Client: My target is a DUF7716 domain-containing protein from Actinomycetes, possibly just one domain of it: MLNTGQAGNTTLADIVTLALGLDTGSDEVRDGFPCIYSRLDPETLEGTLECMLERYPVVVDDREVYPEPVVEGGHGLIYYGQQFIDVIDAARSQLDGESVEPFIQALNHYRDNDDFMDF

My starting binder is a nanobody: QVQLQESGGGLVQAGGSLRLSCAASGSTFRIHKMGWYRQAPGKEREFVAAIIRSGKTDYADSVKGRFTISRDNAKNTVYLQMNSLKPEDTAVYYCAVKLLPGSRLPYWGQGTQVTVSS

Predicted starting complex, target first:
Amino acid sequence: MLNTGQAGNTTLADIVTLALGLDTGSDEVRDGFPCIYSRLDPETLEGTLECMLERYPVVVDDREVYPEPVVEGGHGLIYYGQQFIDVIDAARSQLDGESVEPFIQALNHYRDNDDFMDF
Amino acid sequence: QVQLQESGGGLVQAGGSLRLSCAASGSTFRIHKMGWYRQAPGKEREFVAAIIRSGKTDYADSVKGRFTISRDNAKNTVYLQMNSLKPEDTAVYYCAVKLLPGSRLPYWGQGTQVTVSS
């Protein structure tokens, strides 16, 4: 399983590739996948986006509090781990290849529409 | 983090119109869902309308056909056009936003009073 604090300069494309090596249909993977954070919050996600994987925020006084490395690095939350895995799994069931770009498209679609992309 | 400023409330006679605005500021985070809730005296806060990033909208049955929600993504601002106002629309109207589709907790505005007199 992925540990928090892995490799400082992970790209979104690398994270997608990593997820494609997992059983994205399993509750263990879905429940265990870390959140994705970045110093940037672009309107459209690209595979080159530099990201940090970290644990879920905790709720203190009705506010989400990010992990210390996320705060210290000036990062914001880009995707919750469970939703990231759900998007990958839904897109994966419709695709034959391992090209990253269709999955980036699916991630952007979900960010805008609250539903999974049909390919 | 995210600060919400509502405006446009006030006193209006039944049948009149008001337009509420809510501007989000503080961080450069992208805002996924923006919406409005209201709370009348002695009642629980209730949903009025919401709009997501793609422009898809949802409305409470009590306001369909009379209220229109819209957003300006460049300004991080949501609007509520309220037409054909009725005394039962009298309430404090609260702006609410969620940054991500999976956000558990919304950010809330301070509220703006809308009073509809007969």

Where does it sit?

Consultant: Numbering sequentially along each chain, with no antibody scheme, CDR1 and CDR2 meet the target's loop around D41 and E43 and its stretch from R111 to D114. CDR3 lies against target L77, I78, Y80 and Y110, and reaches V59 and D62. All structures and binding changes here are computed, and none is confirmed by measurement. Each variant is compared with the parent sequence, meaning the best design so far.

Client: Take R to Q at position 104, where the CDR3 arginine has no stable target contact. Is this variant predicted to bind more tightly than the parent sequence?

Consultant: No, about as tightly. Glutamine finds no lasting partner either, which probably explains it, although binder H32 gains contact with target D112. The parent sequence stays.

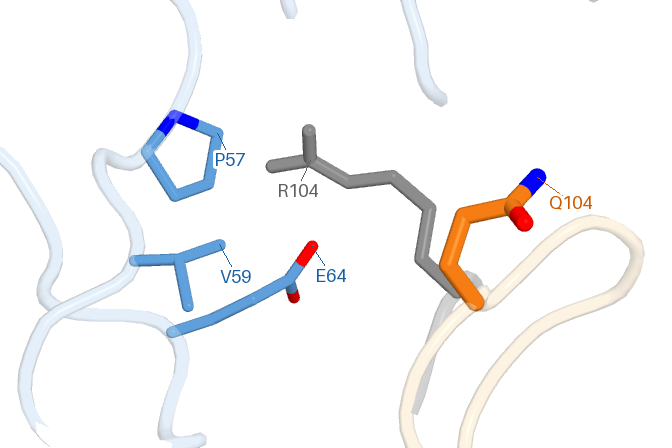
R to Q at position 104 near target P57, V59 and E64, with the old side chain gray, the new one orange and target residues blue. Here and below, any dashes link polar atoms that lie close in one sampled model; the text follows the consensus of the predictions, so the two can differ.

Client: In CDR2, R53 forms a salt bridge with target E43. Does R to G at position 53 weaken predicted binding?

Consultant: Yes, greatly, and no reliable complex emerges. Glycine removes the charge pair and makes the loop more flexible; either could contribute.

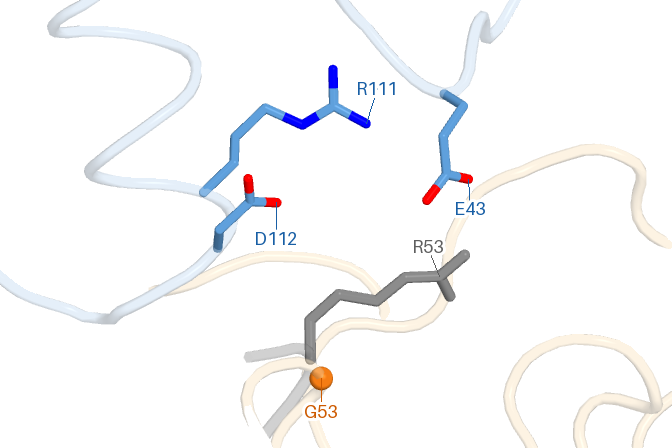
R to G at position 53, with target E43, R111 and D112.

Client: Do P to W at position 101 and G to L at position 102 together tend to improve or spoil binding? In CDR3, the proline rests against target Y110 and R111, while the glycine grazes Y80 and Q83.

Consultant: They spoil it badly in the prediction, leaving the binder's placement uncertain. Two larger side chains may crowd this surface, and losing proline may reshape the loop, but I cannot separate the substitutions.

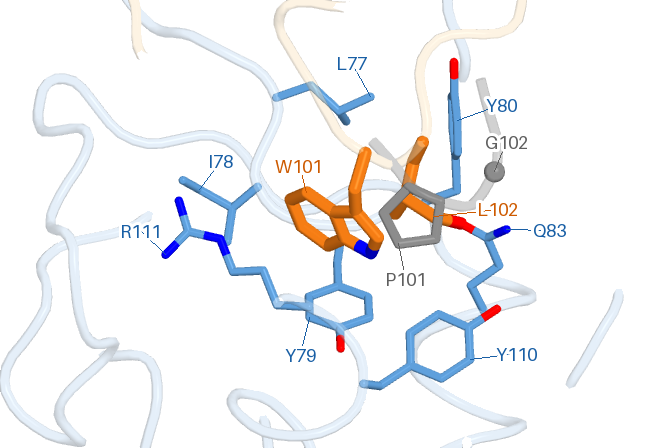
P to W at position 101 and G to L at position 102, with target Y80, Q83, Y110 and R111.

Client: Summarise the consequence of F to K at position 29 with R to K at position 30, in CDR1. F29 lies against target D41 and G76. R30 bonds to D41 through its backbone, pairs with E43 and D112, and touches the like-charged R111.

Consultant: Reduced predicted binding, with no trustworthy arrangement of the complex. Lysine lacks both phenylalanine's flat ring and arginine's broad hydrogen-bonding head, so either loss could matter.

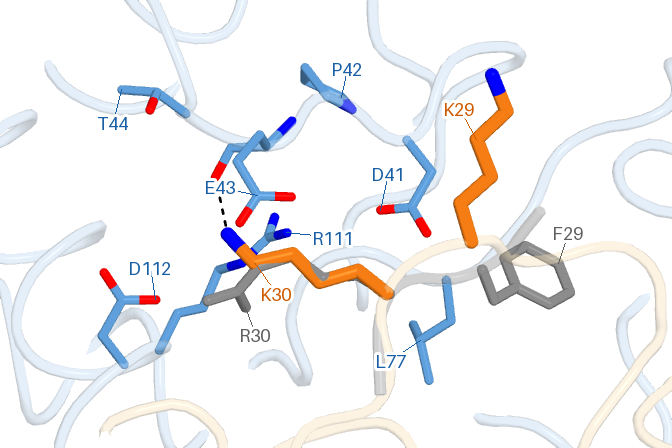
F to K at position 29 and R to K at position 30, with target D41, E43, R111 and D112.

Client: Briefly, what is the expected effect of I to Y at position 52 with S to Y at position 54? In CDR2, I52 touches target N113 and D114, and S54 hydrogen-bonds to N113 and the backbone of D112.

Consultant: They are expected to diminish binding sharply, and the binder has no dependable position. Serine sits close against the target backbone, so there may be too little room for these rings.

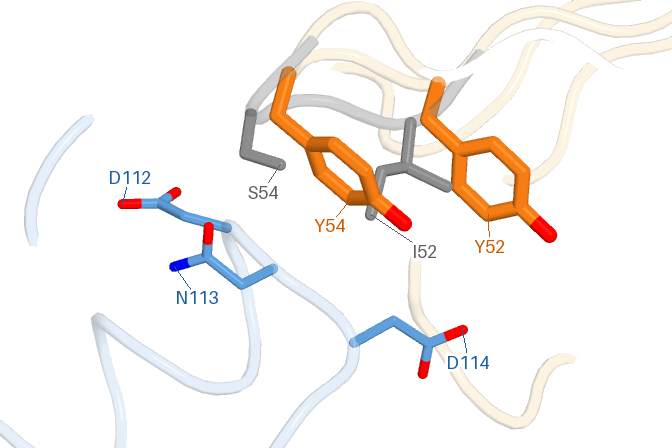
I to Y at position 52 and S to Y at position 54, with target D112, N113 and D114.

Client: Tighter or looser after R to E at position 53, replacing the arginine paired with target E43?

Consultant: Far looser, the prediction says, with no convincing complex. Glutamate would face a like charge. Since glycine also fares poorly, losing arginine's attraction to this acidic patch is the likely common cause.

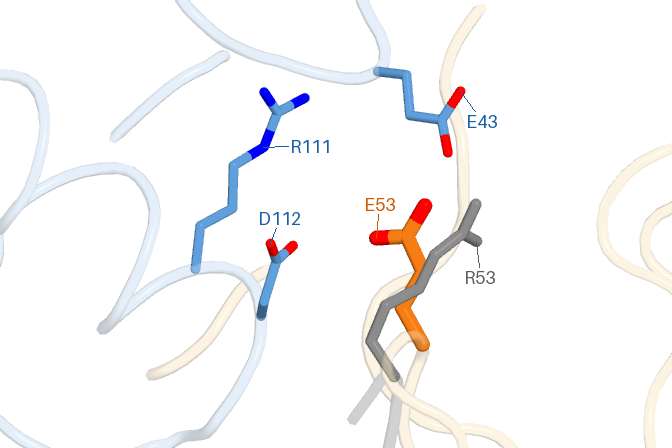
R to E at position 53, with target E43, R111 and D112.

Client: Consider R to E at position 30 with L to W at position 100. R30 pairs with target E43 and D112, and L100 in CDR3 nestles against L77, I78 and Y80. Is the modelled binding tighter?

Consultant: No, much less tight, and the contacts cannot be read with confidence. Charge repulsion at 30 and excess bulk at 100 are both plausible.

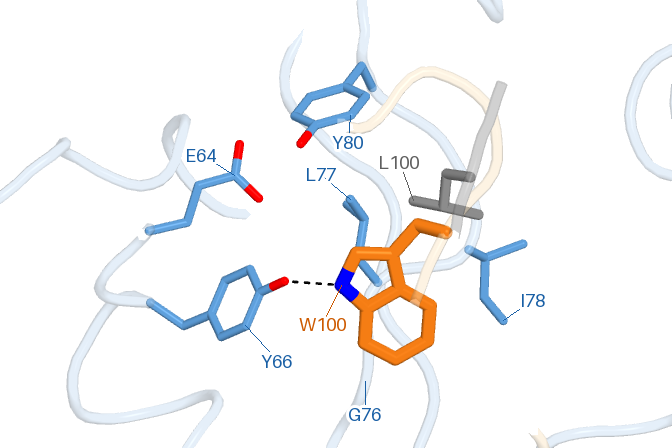
L to W at position 100, with target L77, I78 and Y80.

Client: Does G to Y at position 102 weaken predicted binding? The glycine only brushes target Y80 and Q83.

Consultant: Yes, severely, with no settled placement. The space probably cannot take a large ring, or the loop cannot accommodate one.

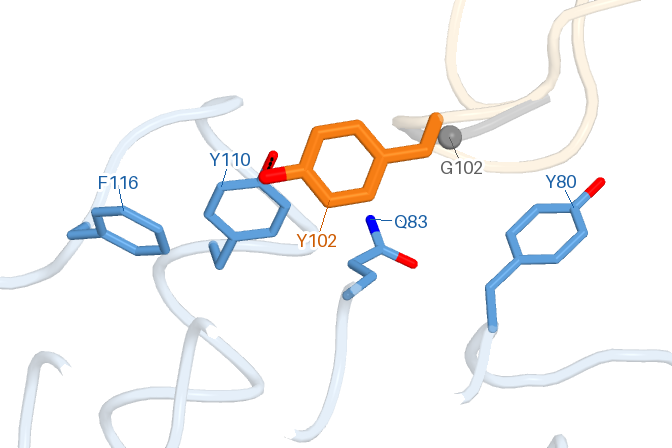
G to Y at position 102, with target Y80, Q83, Y110 and F116.

Client: Do T to A at position 57 and L to V at position 105 tend to improve or spoil binding? T57 in CDR2 has no regular partner, while L105 in CDR3 touches target V59 and D62.

Consultant: They seem to do neither in the prediction. Alanine stays unengaged and valine keeps leucine's partners, so trimming appears tolerable, though binder S54 loses its packing against target D112. We still have the starting design as the parent sequence.

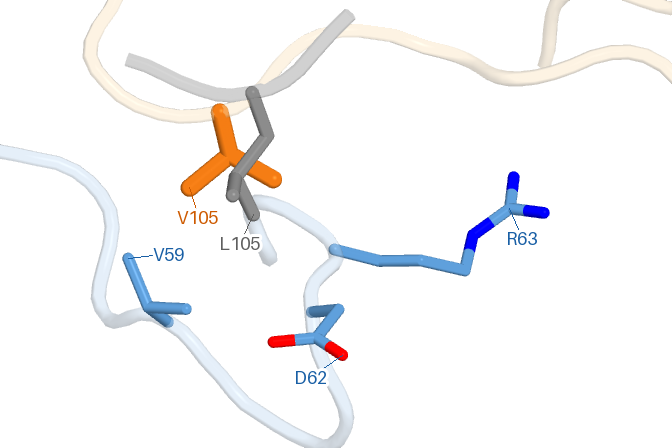
L to V at position 105, with target V59, D62 and R63.

Client: Summarise the consequence of T to R at position 28 with G to D at position 102. T28 in CDR1 just reaches target D41, and G102 skims Y80 and Q83.

Consultant: Enhanced predicted binding. R28 lies against target R39 and hydrogen-bonds to the backbones of R39 and G74. D102 fits against Y80, Q83 and Y110, hydrogen-bonding to Y110, and binder H32 gains contact with D112. Both positions go from marginal contact to polar interactions, so either could account for the gain. This becomes the parent sequence.

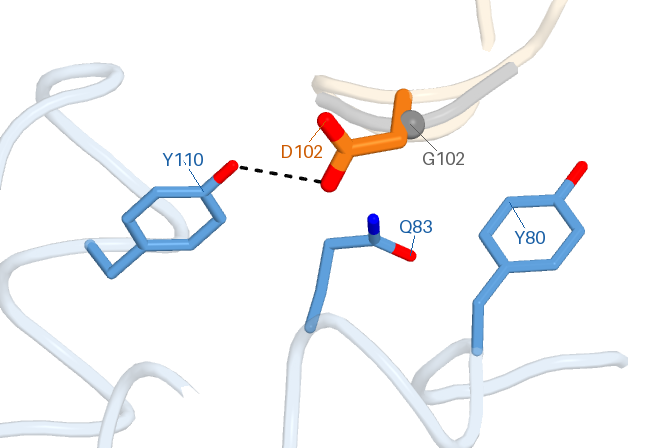
G to D at position 102, with target Y80, Q83 and Y110.

Client: What is the expected effect of R to N at position 30 with D to E at position 102? R30 still pairs with target E43 and D112, and D102 bonds to Y110.

Consultant: They are expected to diminish binding. N30 hydrogen-bonds to target D41 and P42 but cannot form salt bridges. The longer E102 keeps the Y110 bond yet approaches the like-charged D114. Binder H32 also loses its bond to D114, and R53 shifts its salt bridge from E43 to D112. Poorer charge matching may be responsible, so the parent sequence stands.

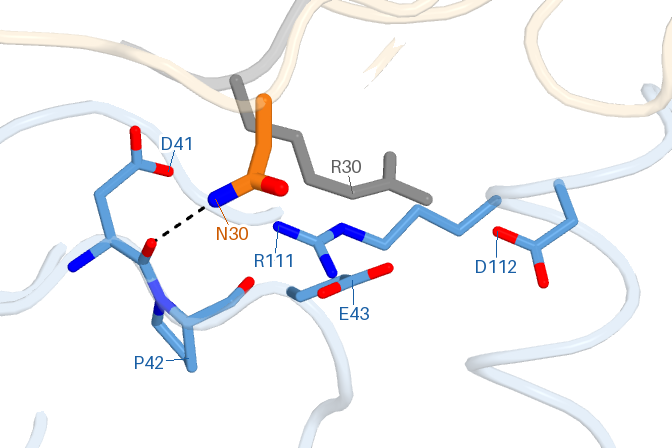
R to N at position 30, with target D41, P42, E43, R111 and D112.

Client: Tighter or looser after F to H at position 29 with K to L at position 56? In this parent sequence, F29 bonds through its backbone to target D41, and K56 in CDR2 pairs with D115.

Consultant: Looser, as modelled. H29 keeps the backbone bond, but L56 has no lasting contact, and binder R30 loses its salt bridge to E43. R28 gains one to D41 and touches G76, apparently without compensating. The lost charge pairs may explain it, though histidine could contribute too.

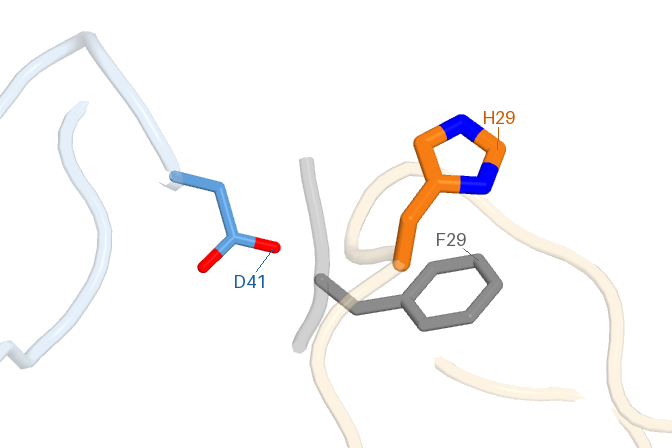
F to H at position 29, with target D41.

Client: With D to L at position 102, replacing the aspartate against target Y80, Q83 and Y110, is predicted binding tighter?

Consultant: No, far less tight, and the complex is uncertain. Leucine is only a little larger but cannot hydrogen-bond to Y110. Taken with tyrosine and with glycine's tolerability, this suggests a cramped spot that rejects greasy bulk.

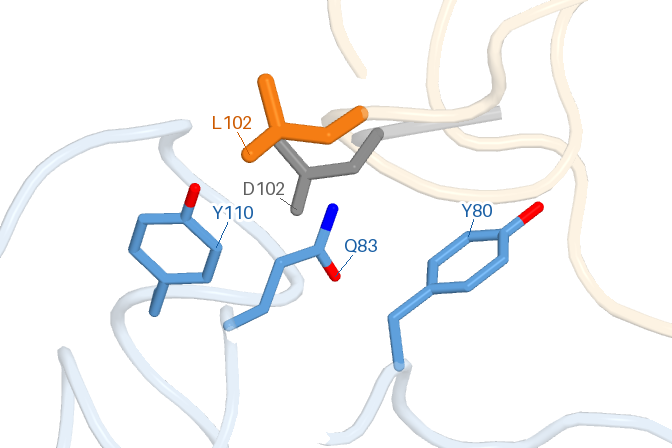
D to L at position 102, with target Y80, Q83 and Y110.

Client: Do L to F at position 100 and L to V at position 105 weaken predicted binding? L100 contacts target L77, I78 and Y80; L105 now contacts V59, D62 and R63.

Consultant: Yes, considerably. F100 loses Y80 and V105 loses V59, although binder P101 gains contact with D114, and R104 reaches E64 and the backbone of P57. Valine was tolerated in an earlier pairing, so I suspect the ring fits poorly, but this variant does not isolate it.

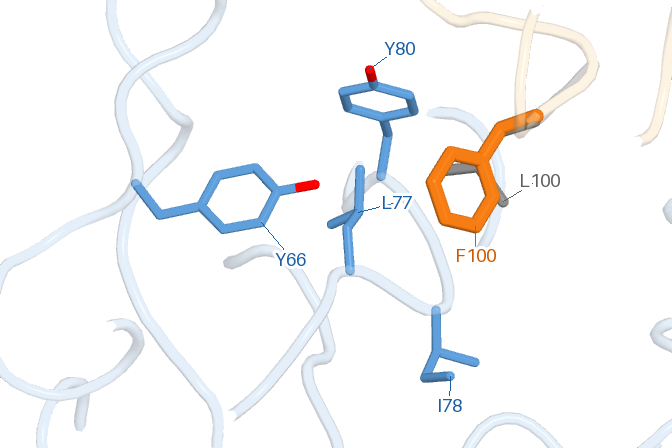
L to F at position 100, with target Y66, L77, I78 and Y80.

Client: Do R to K at position 30 and D to S at position 102 tend to improve or spoil binding? The old residues pair with target E43 and D112, and bond to Y110, respectively.

Consultant: They are predicted to spoil it heavily, and no credible complex forms. Lysine may not span both acids as arginine does, and serine may fall short of Y110.

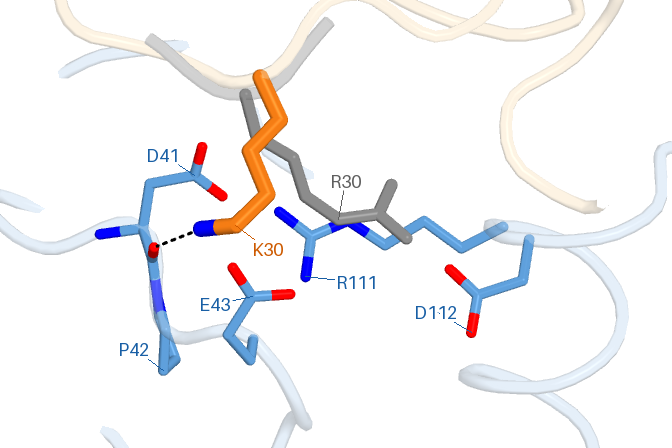
R to K at position 30, with target D41, E43, R111 and D112.

Client: Summarise the consequence of R to P at position 104, where arginine has no consistent target partner in the parent sequence.

Consultant: Enhanced binding is predicted. Proline settles against target E64. Glutamine made no real difference here, so simply removing the charge is an unlikely explanation; the new contact or a stiffer CDR3 seems more probable. The parent sequence now includes this substitution.

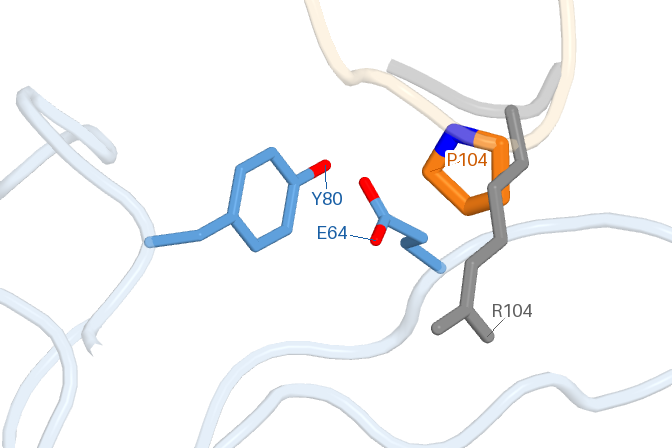
R to P at position 104, with target E64 and Y80.

Client: What is the expected effect of H to R at position 32 with I to V at position 52? H32 in CDR1 touches target D112 and hydrogen-bonds to D114 and the backbone of R111. I52 now touches N113.

Consultant: They are expected to enhance binding, and both are kept. R32 forms salt bridges with target D41 and D112, despite lying against R111, while V52 contacts D112 and N113. Binder R30 gives up R111 and D112 but bonds to the D41 backbone, K33 pairs with D114, and K56 bonds to the N113 backbone. Better charge pairing is a plausible reason, though neither substitution can be credited alone.

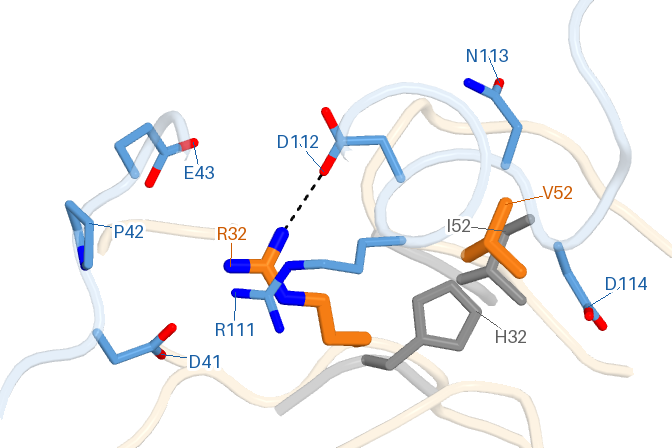
H to R at position 32 and I to V at position 52, with target D41, R111, D112, N113 and D114.

Client: Which design is best overall?

Consultant: That last variant, which carries R28, R32, V52, D102 and P104. It has a confidently modelled interface and is predicted to bind far better than the start: QVQLQESGGGLVQAGGSLRLSCAASGSRFRIRKMGWYRQAPGKEREFVAAIVRSGKTDYADSVKGRFTISRDNAKNTVYLQMNSLKPEDTAVYYCAVKLLPDSPLPYWGQGTQVTVSS

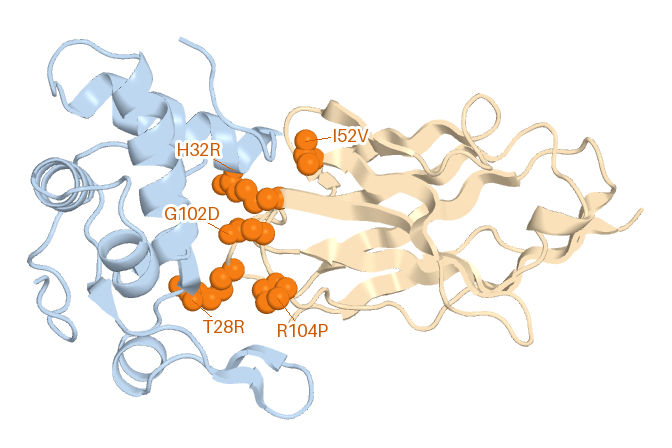
The final complex, with the target pale blue, the binder pale orange and side chains differing from the start as orange spheres.

Client: What does this target want from a binder?

Consultant: The predictions favor positive side chains facing its acidic D41, E43, D112, D114 and D115: arginine at binder positions 30, 32 and 53, and lysine at 33 and 56. R53 has the clearest individual support. Nearby, they favor R28 reaching the target backbone, F29 lying against the D41 loop, and compact V52 and S54 beside D112 and N113.

In CDR3, they favor leucine at 100 against target L77, I78 and Y80, proline at 101 and 104, and a short polar aspartate at 102. Position 105 appears to accept leucine or valine.

They disfavor replacing R53 with glycine or glutamate, and putting leucine or tyrosine at 102. Replacing R30, or adding aromatic bulk at 52, 54, 100 or 101, also looks risky, though that evidence comes only from paired substitutions.